The starting design was a 69-residue minibinder set against an LTXXQ motif family protein from Telmatospirillum.

Target: MSIRKTFLLTAFPLLWATMACAQGVPPSPPPAGQPPAPTSEMRHSEEDPVARHKNFCDEHHAHEIARLAYLEAKLDLTEKQRAAWNKWRQVQIDNAGKEQADCLSNVPTRETKPTALEREAQMEKGLAVKLQNLQSSRPALEALYEVLTPAQRTVFDRPPHGDHFAPPHGVPFGQPGPLPPQP

Starting binder: GLDFDEIRDELDDEHKRDFDEAKFMFTLKFGDSPFSDDQLKYGFADYLLYNFGKDASDAFLAAAERVEQ

Structure prediction before any mutation:
């Protein structure tokens, strides 16, 4: 399970803009217990792969930025810790922007299966970006971790929330990745 | 919830290979974001479409529909 256990939302049709294409439903509030803004974007994303992909990239970026703000609030940093935090945070913001730009550049095109050469190059590029981001982060991460207290390290070591996409068995990247669903 | 392992079991061997490679990279890129089941399903289908072609994306979506029923 993951992973990201998520909300399957079947909402009354909603619209934020005057687009009459998919739904045409008046701007009614969604039923209680449904996330309003992501639901709106999900509906458009489900019907148009290009727009859906853009929304997916932008949502991932927003989550990355939100995680930094959440973590900062929970750490309760002292003034002496601020310089190391600010350096690490800025690297995370820069890396998130690079990941967003890469995500947006991979617009879903139709039809042709890539050649073996193209698939290998695509995989190599994706792995290289991830490795470069980890390497660029490591000095700032080490400097930050050194100045955190043991209690702050406990907070820093945990994900900001209980939801995560766990890595598959054998994937070495710590947090993300699929695990079998949990009952 | 969306059960990627159960969906994988519905795929034939060729589509399982595409699924496994795609899932590894997709998880690496996006795994920490709190996406909904629908965001994950269609985000992964679009990832398959971009990187593996329409046949892989359609096979995943068809398998997901069978599992959800």
């Amino acid at each position: 399970m993951s992973i990201r256990k998520t909300f399957l939302l079947t909402a009354f049709p909603l619209l934020w803009a005057t687009m009459a294409c998919a739904q045409g439903v008046p701007p009614s509030p969604p039923p209680a217990g449904q996330p309003p803004a992501p639901t709106s974007e999900m509906r458009h994303s489900e019907e148009d792969p290009v727009a859906r992909h853009k929304n997916f990239c932008d949502e991932h970026h927003a989550h990355e930025i939100a995680r930094l703000a959440y973590l900062e609030a929970k750490l309760d940093l002292t003034e002496k810790q601020r310089a190391a935090w600010n350096k690490w945070r800025q690297v995370q913001i820069d890396n998130a922007g690079k990941e967003q730009a890469d995500c947006l550049s991979n617009v879903p095109t139709r039809e042709t299966k890539p050649t073996a050469l193209e698939r290998e190059a695509q995989m190599e590029k994706g792995l290289a970006v991830k490795l470069q981001n980890l390497q660029s982060s490591r000095p700032a991460l080490e400097a930050l971790y050194e100045v955190l207290t043991p209690a702050q390290r406990t907070v820093f070591d945990r994900p900001p929330h209980g939801d995560h996409f766990a890595p598959p068995h054998g994937v070495p990247f710590g947090q993300p990745g699929p695990l079998p669903p949990q009952p | 919830g969306l059960d990627f392992d159960e969906i994988r079991d519905e795929l034939d061997d060729e589509h399982k290979r595409d699924f496994d490679e795609a899932k590894f990279m997709f998880t690496l890129k996006f795994g920490d974001s709190p996406f909904s089941d629908d965001q994950l399903k269609y985000g992964f289908a679009d990832y398959l479409l971009y990187n593996f072609g329409k046949d892989a994306s359609d096979a995943f979506l068809a398998a997901a529909e069978r599992v959800e029923q």

Most of the grip came from the binder's second and third helices and the loop between them. Its Phe26, Phe30 and Phe35 gathered around the target's Phe56, while Met25 lay against target Met123 and Leu127. Binder Glu21, Lys29 and Asp46 formed salt bridges with target Arg119, Asp102 and Arg52, respectively, and binder Tyr50 rested along the target loop from Asn106 to Pro108.

All structures and binding outcomes here are computed predictions, with no experimental measurements behind them. Each step made one replacement in the baseline, the best design up to that point.

## Step 1: N51Y

The N51Y mutant showed enhanced predicted binding. Asn51, in the binder's third helix, had only grazed the target, whereas the larger tyrosine lay against target Arg119, Gln122 and Met123, probably because its ring offered more surface to those long side chains. The binder also shifted, losing Glu21's salt bridge but forming one between its Asp58 and target Arg110. N51Y was carried forward.

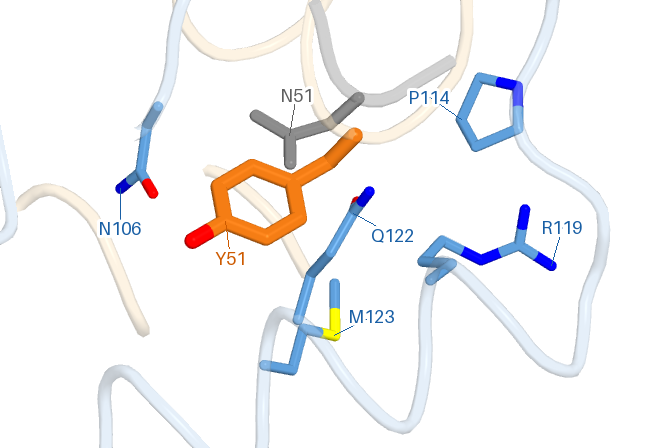
N51Y near target Arg119, Gln122 and Met123, with the old side chain in gray, the new one in orange and target residues in blue. Here and below, any dashes link polar atoms that lie close in one sampled model; only those that persist from model to model count as bonds in the text.

## Step 2: S33T

By the model's reckoning, the S33T variant was a weaker binder than the baseline. In the binder's loop, threonine kept serine's hydrogen bond to target His60 and its contact with His63, and fitted more closely against His60. Those contacts did not explain the drop, though the Asp58 bridge to target Arg110 disappeared elsewhere. Ser33 stayed.

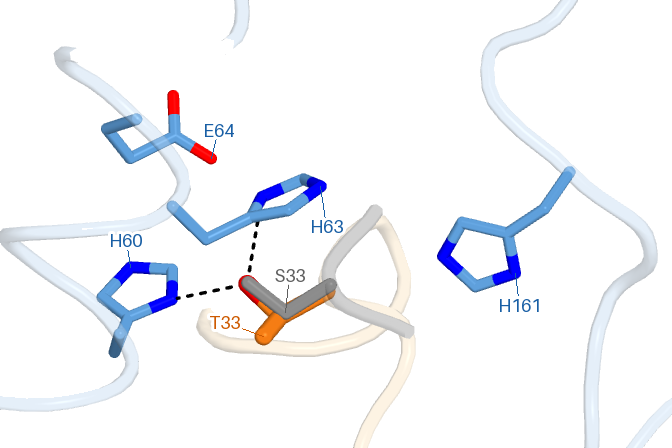
S33T beside target His60 and His63.

## Step 3: Y42K

Introducing Y42K sharply lowered predicted binding. Tyr42, in the third helix, had leaned on target Arg52. Lysine still touched that arginine and added a salt bridge to target Glu46, but the binder moved and lost its Asp58 bridge. An aromatic ring was probably a better neighbor for arginine than another positive charge. Tyr42 was kept.

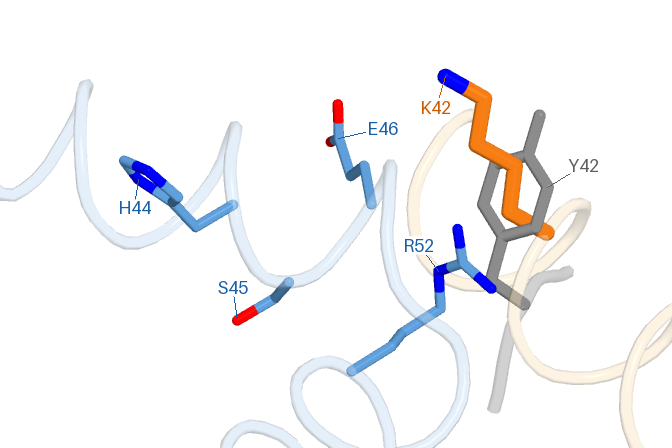
Y42K near target Glu46 and Arg52.

## Step 4: L49Q

With L49Q introduced, predicted affinity held about steady. Leu49, in the third helix, had touched target Pro49, Pro108, Thr109 and Arg110. Glutamine retained Pro108 and hydrogen-bonded to the backbone of Arg110. As the binder shifted, its Glu14 and Asp18 paired with target Lys113 while other contacts lapsed, so gains and losses may have canceled. The baseline kept leucine.

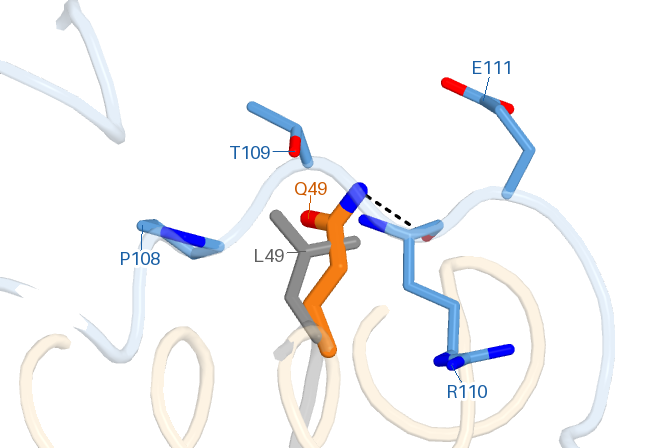
L49Q near target Pro108, Thr109 and Arg110, with the old binder laid onto the new pose.

## Step 5: M25W

As a result of M25W, predicted affinity was reduced. Met25, in the second helix, had rested on target Leu127, and tryptophan reached Met123 as well. However, the binder shifted, and both its Lys54 and Asp58 lost hold of target Arg110. The rigid, bulky ring may have gained local contact at the expense of the overall fit. Met25 remained.

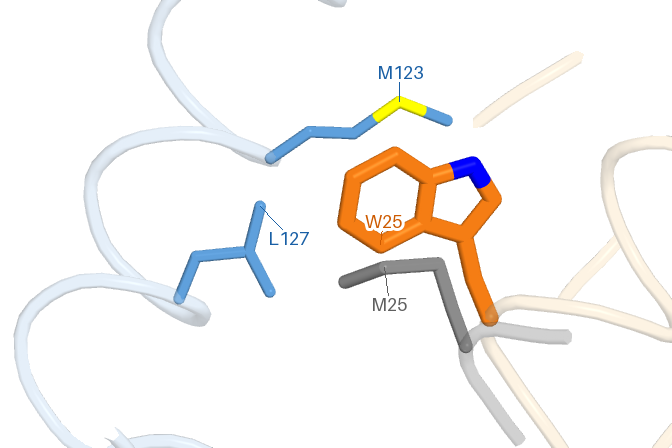
M25W beside target Met123 and Leu127.

## Step 6: Y50V

The Y50V mutant had diminished predicted binding. Tyr50, in the third helix, had hydrogen-bonded to target Asn106 and also touched Val107, Pro108 and Gln122. Valine reached only Asn106 and Pro108 and made no hydrogen bond, suggesting that the site favored tyrosine's length and polar group. The replacement was dropped.

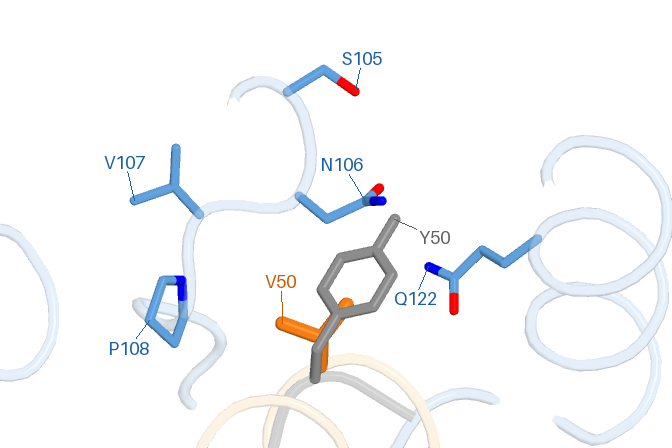
Y50V among target Asn106, Val107, Pro108 and Gln122.

## Step 7: F52M

The model rated the F52M variant a stronger binder than the baseline. Phe52, in the third helix, had contacted target Arg119 and Met123, while methionine touched only Arg119. The binder resettled, giving up some contacts at Leu49 and Tyr51, but its Glu21 regained the salt bridge to Arg119 and its Glu14 formed one with target Lys113. A slimmer, more flexible side chain may have let those charges meet. F52M joined N51Y in the baseline.

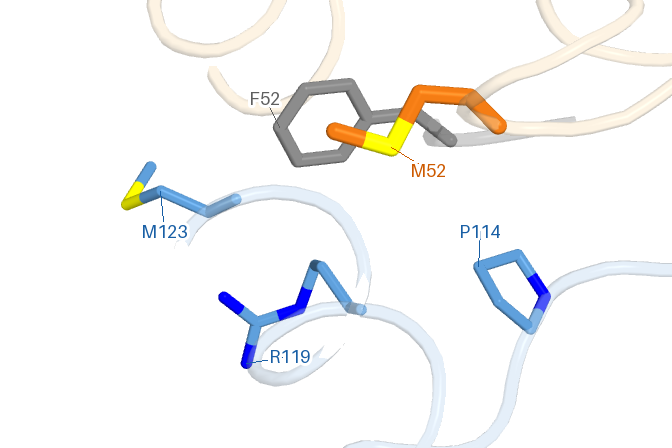
F52M near target Arg119 and Met123.

## Step 8: K54R

Introducing K54R left predicted binding essentially intact. Lys54, in the fourth helix, had touched target Glu111 and made a backbone-to-backbone hydrogen bond with Arg110. Arginine kept both and added a salt bridge to Glu111. That brought no clear benefit, perhaps because water competes well for such charges. Lys54 stayed.

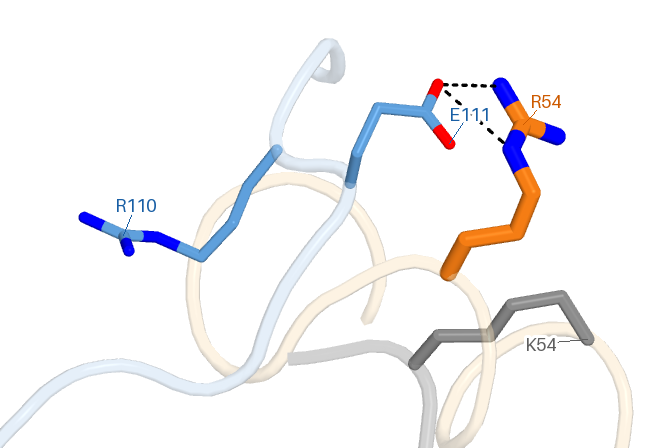
K54R beside target Arg110 and Glu111.

## Step 9: L49K

With L49K introduced, predicted affinity fell steeply. In this baseline, binder Leu49 sat against target Pro49 and Pro108. Lysine left both and merely brushed target Arg110 and Pro114, and the displaced binder lost the salt bridges from Glu14 and Glu21. A charged side chain seemed a poor match for the nonpolar proline rings. Leucine was retained.

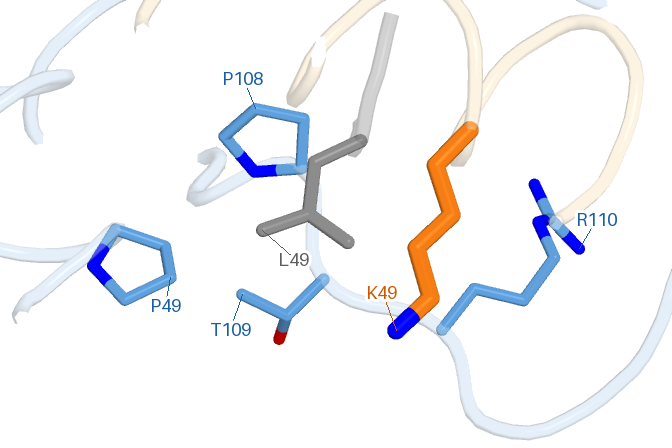
L49K near target Pro49, Pro108 and Arg110.

## Step 10: T27D

T27D resulted in no clear gain or loss of predicted affinity. Position 27, in the second helix, had no lasting contact with the target as either threonine or aspartate, which probably explains why the new charge mattered little, even though the binder shifted. Thr27 remained.

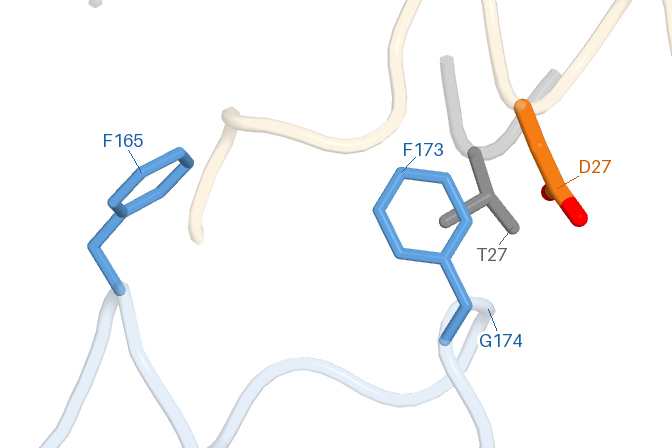
T27D with target Phe165, Phe173 and Gly174.

## Step 11: D5I

The D5I mutant preserved predicted binding. Neither aspartate nor isoleucine at this spot in the binder's first helix engaged the target consistently, so the added hydrophobic surface apparently had no partner. The baseline was unchanged.

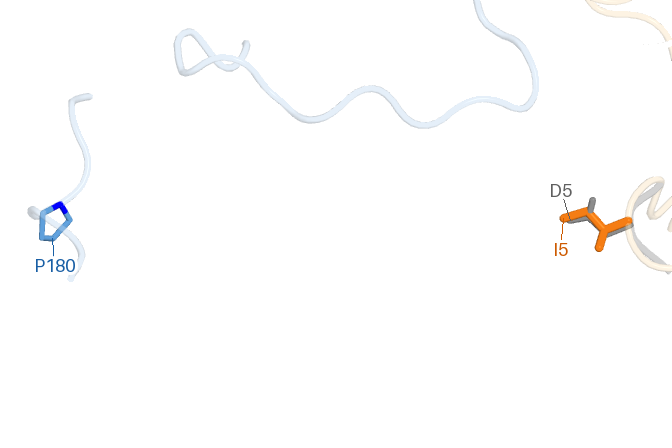
D5I with target Pro180.

## Step 12: L28I

In the model, the L28I variant was about as good a binder as the baseline. Leu28, in the second helix, had lain against target Lys130, and isoleucine did the same. Either isomer could presumably cover the lysine's hydrocarbon stem. Leu28 was kept.

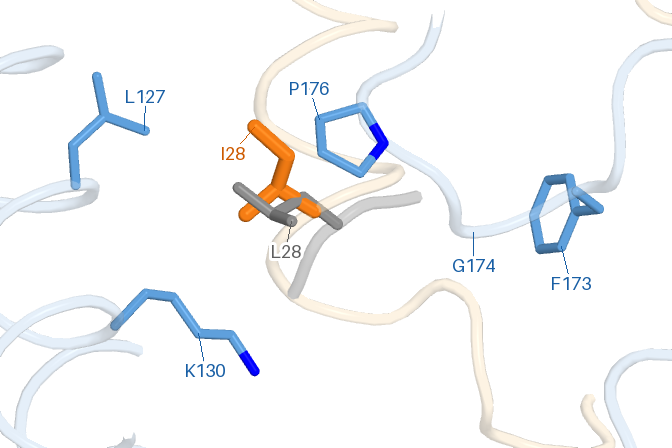
L28I near target Leu127 and Lys130.

## Step 13: L49E

Introducing L49E greatly lowered predicted binding. Glutamate abandoned leucine's contacts with target Pro49 and Pro108 and lay against Arg110 without forming a salt bridge. The binder moved, and its Glu14 lost the bridge to target Lys113. Both charges had now fared badly here, whereas neutral glutamine had been tolerated on the earlier baseline, suggesting that charge was more of a problem than polarity. Leu49 stayed.

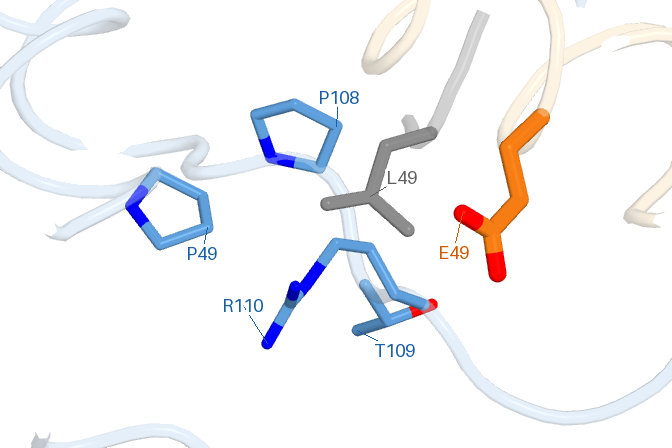
L49E near target Pro49, Pro108 and Arg110.

## Step 14: S33T

With S33T introduced again, now alongside Met52, predicted affinity was roughly unchanged. As before, threonine kept the hydrogen bond to target His60 and touched both His60 and His63. The same local contacts had accompanied a drop in step 2, so the effect may have depended on the rest of the interface. Serine was retained.

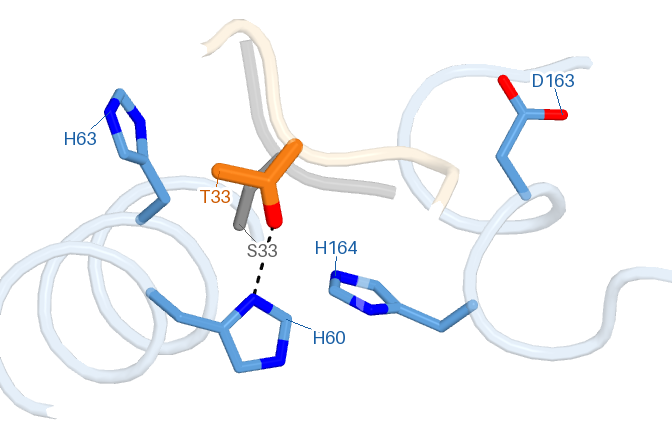
S33T on the later baseline, beside target His60 and His63.

## Step 15: F35L

As a result of F35L, predicted affinity was neither clearly gained nor lost. Phe35, in the binder's loop, had touched target Phe56, Glu59 and His60. As the binder shifted, leucine held on to Phe56 and traded the others for His63, so a nonpolar side chain without a ring appeared sufficient. The baseline kept Phe35.

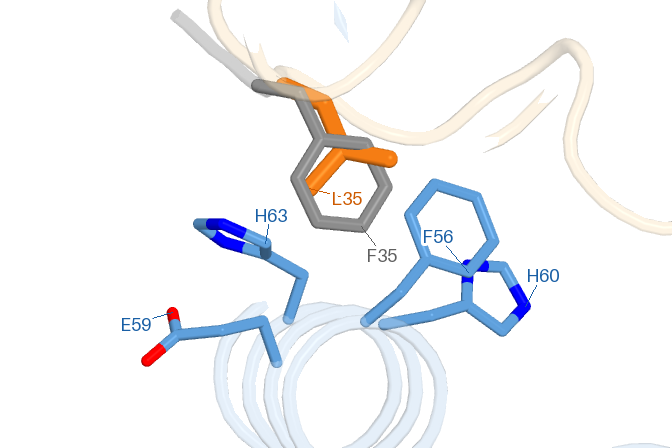
F35L among target Phe56, Glu59, His60 and His63.

## What this target wants

The best design carried N51Y and F52M. It was predicted to bind far better than the start, with a confidently modelled interface.

Final binder: GLDFDEIRDELDDEHKRDFDEAKFMFTLKFGDSPFSDDQLKYGFADYLLYYMGKDASDAFLAAAERVEQ

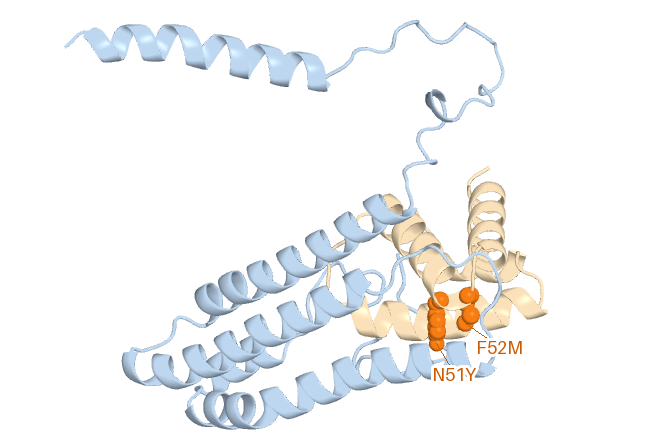
The final complex, with the target in pale blue, the binder in pale orange and the side chains that differ from the start as orange spheres.

The predictions favored a well-fitted third helix in the binder: an aromatic ring at 42 against target Arg52, an uncharged residue such as leucine at 49 by the target's prolines, tyrosine at 50 for Asn106, tyrosine at 51 against Gln122, and flexible methionine at 52 beside Arg119.

Elsewhere, they favored methionine over tryptophan at binder position 25 and serine at 33 for the hydrogen bond to target His60, while accepting either nonpolar residue tried at 28 and 35. Binder Phe26 and Phe30 covered target Phe56, and Glu14, Glu21, Lys29 and Asp46 supplied salt bridges, though none of these was itself varied.

The changes to avoid, by these predictions, were above all a charge at 49 or lysine at 42, followed by a short side chain at 50 or extra bulk at 25. An added local contact or salt bridge was no guarantee of stronger predicted binding, particularly when it came with losses elsewhere on the interface.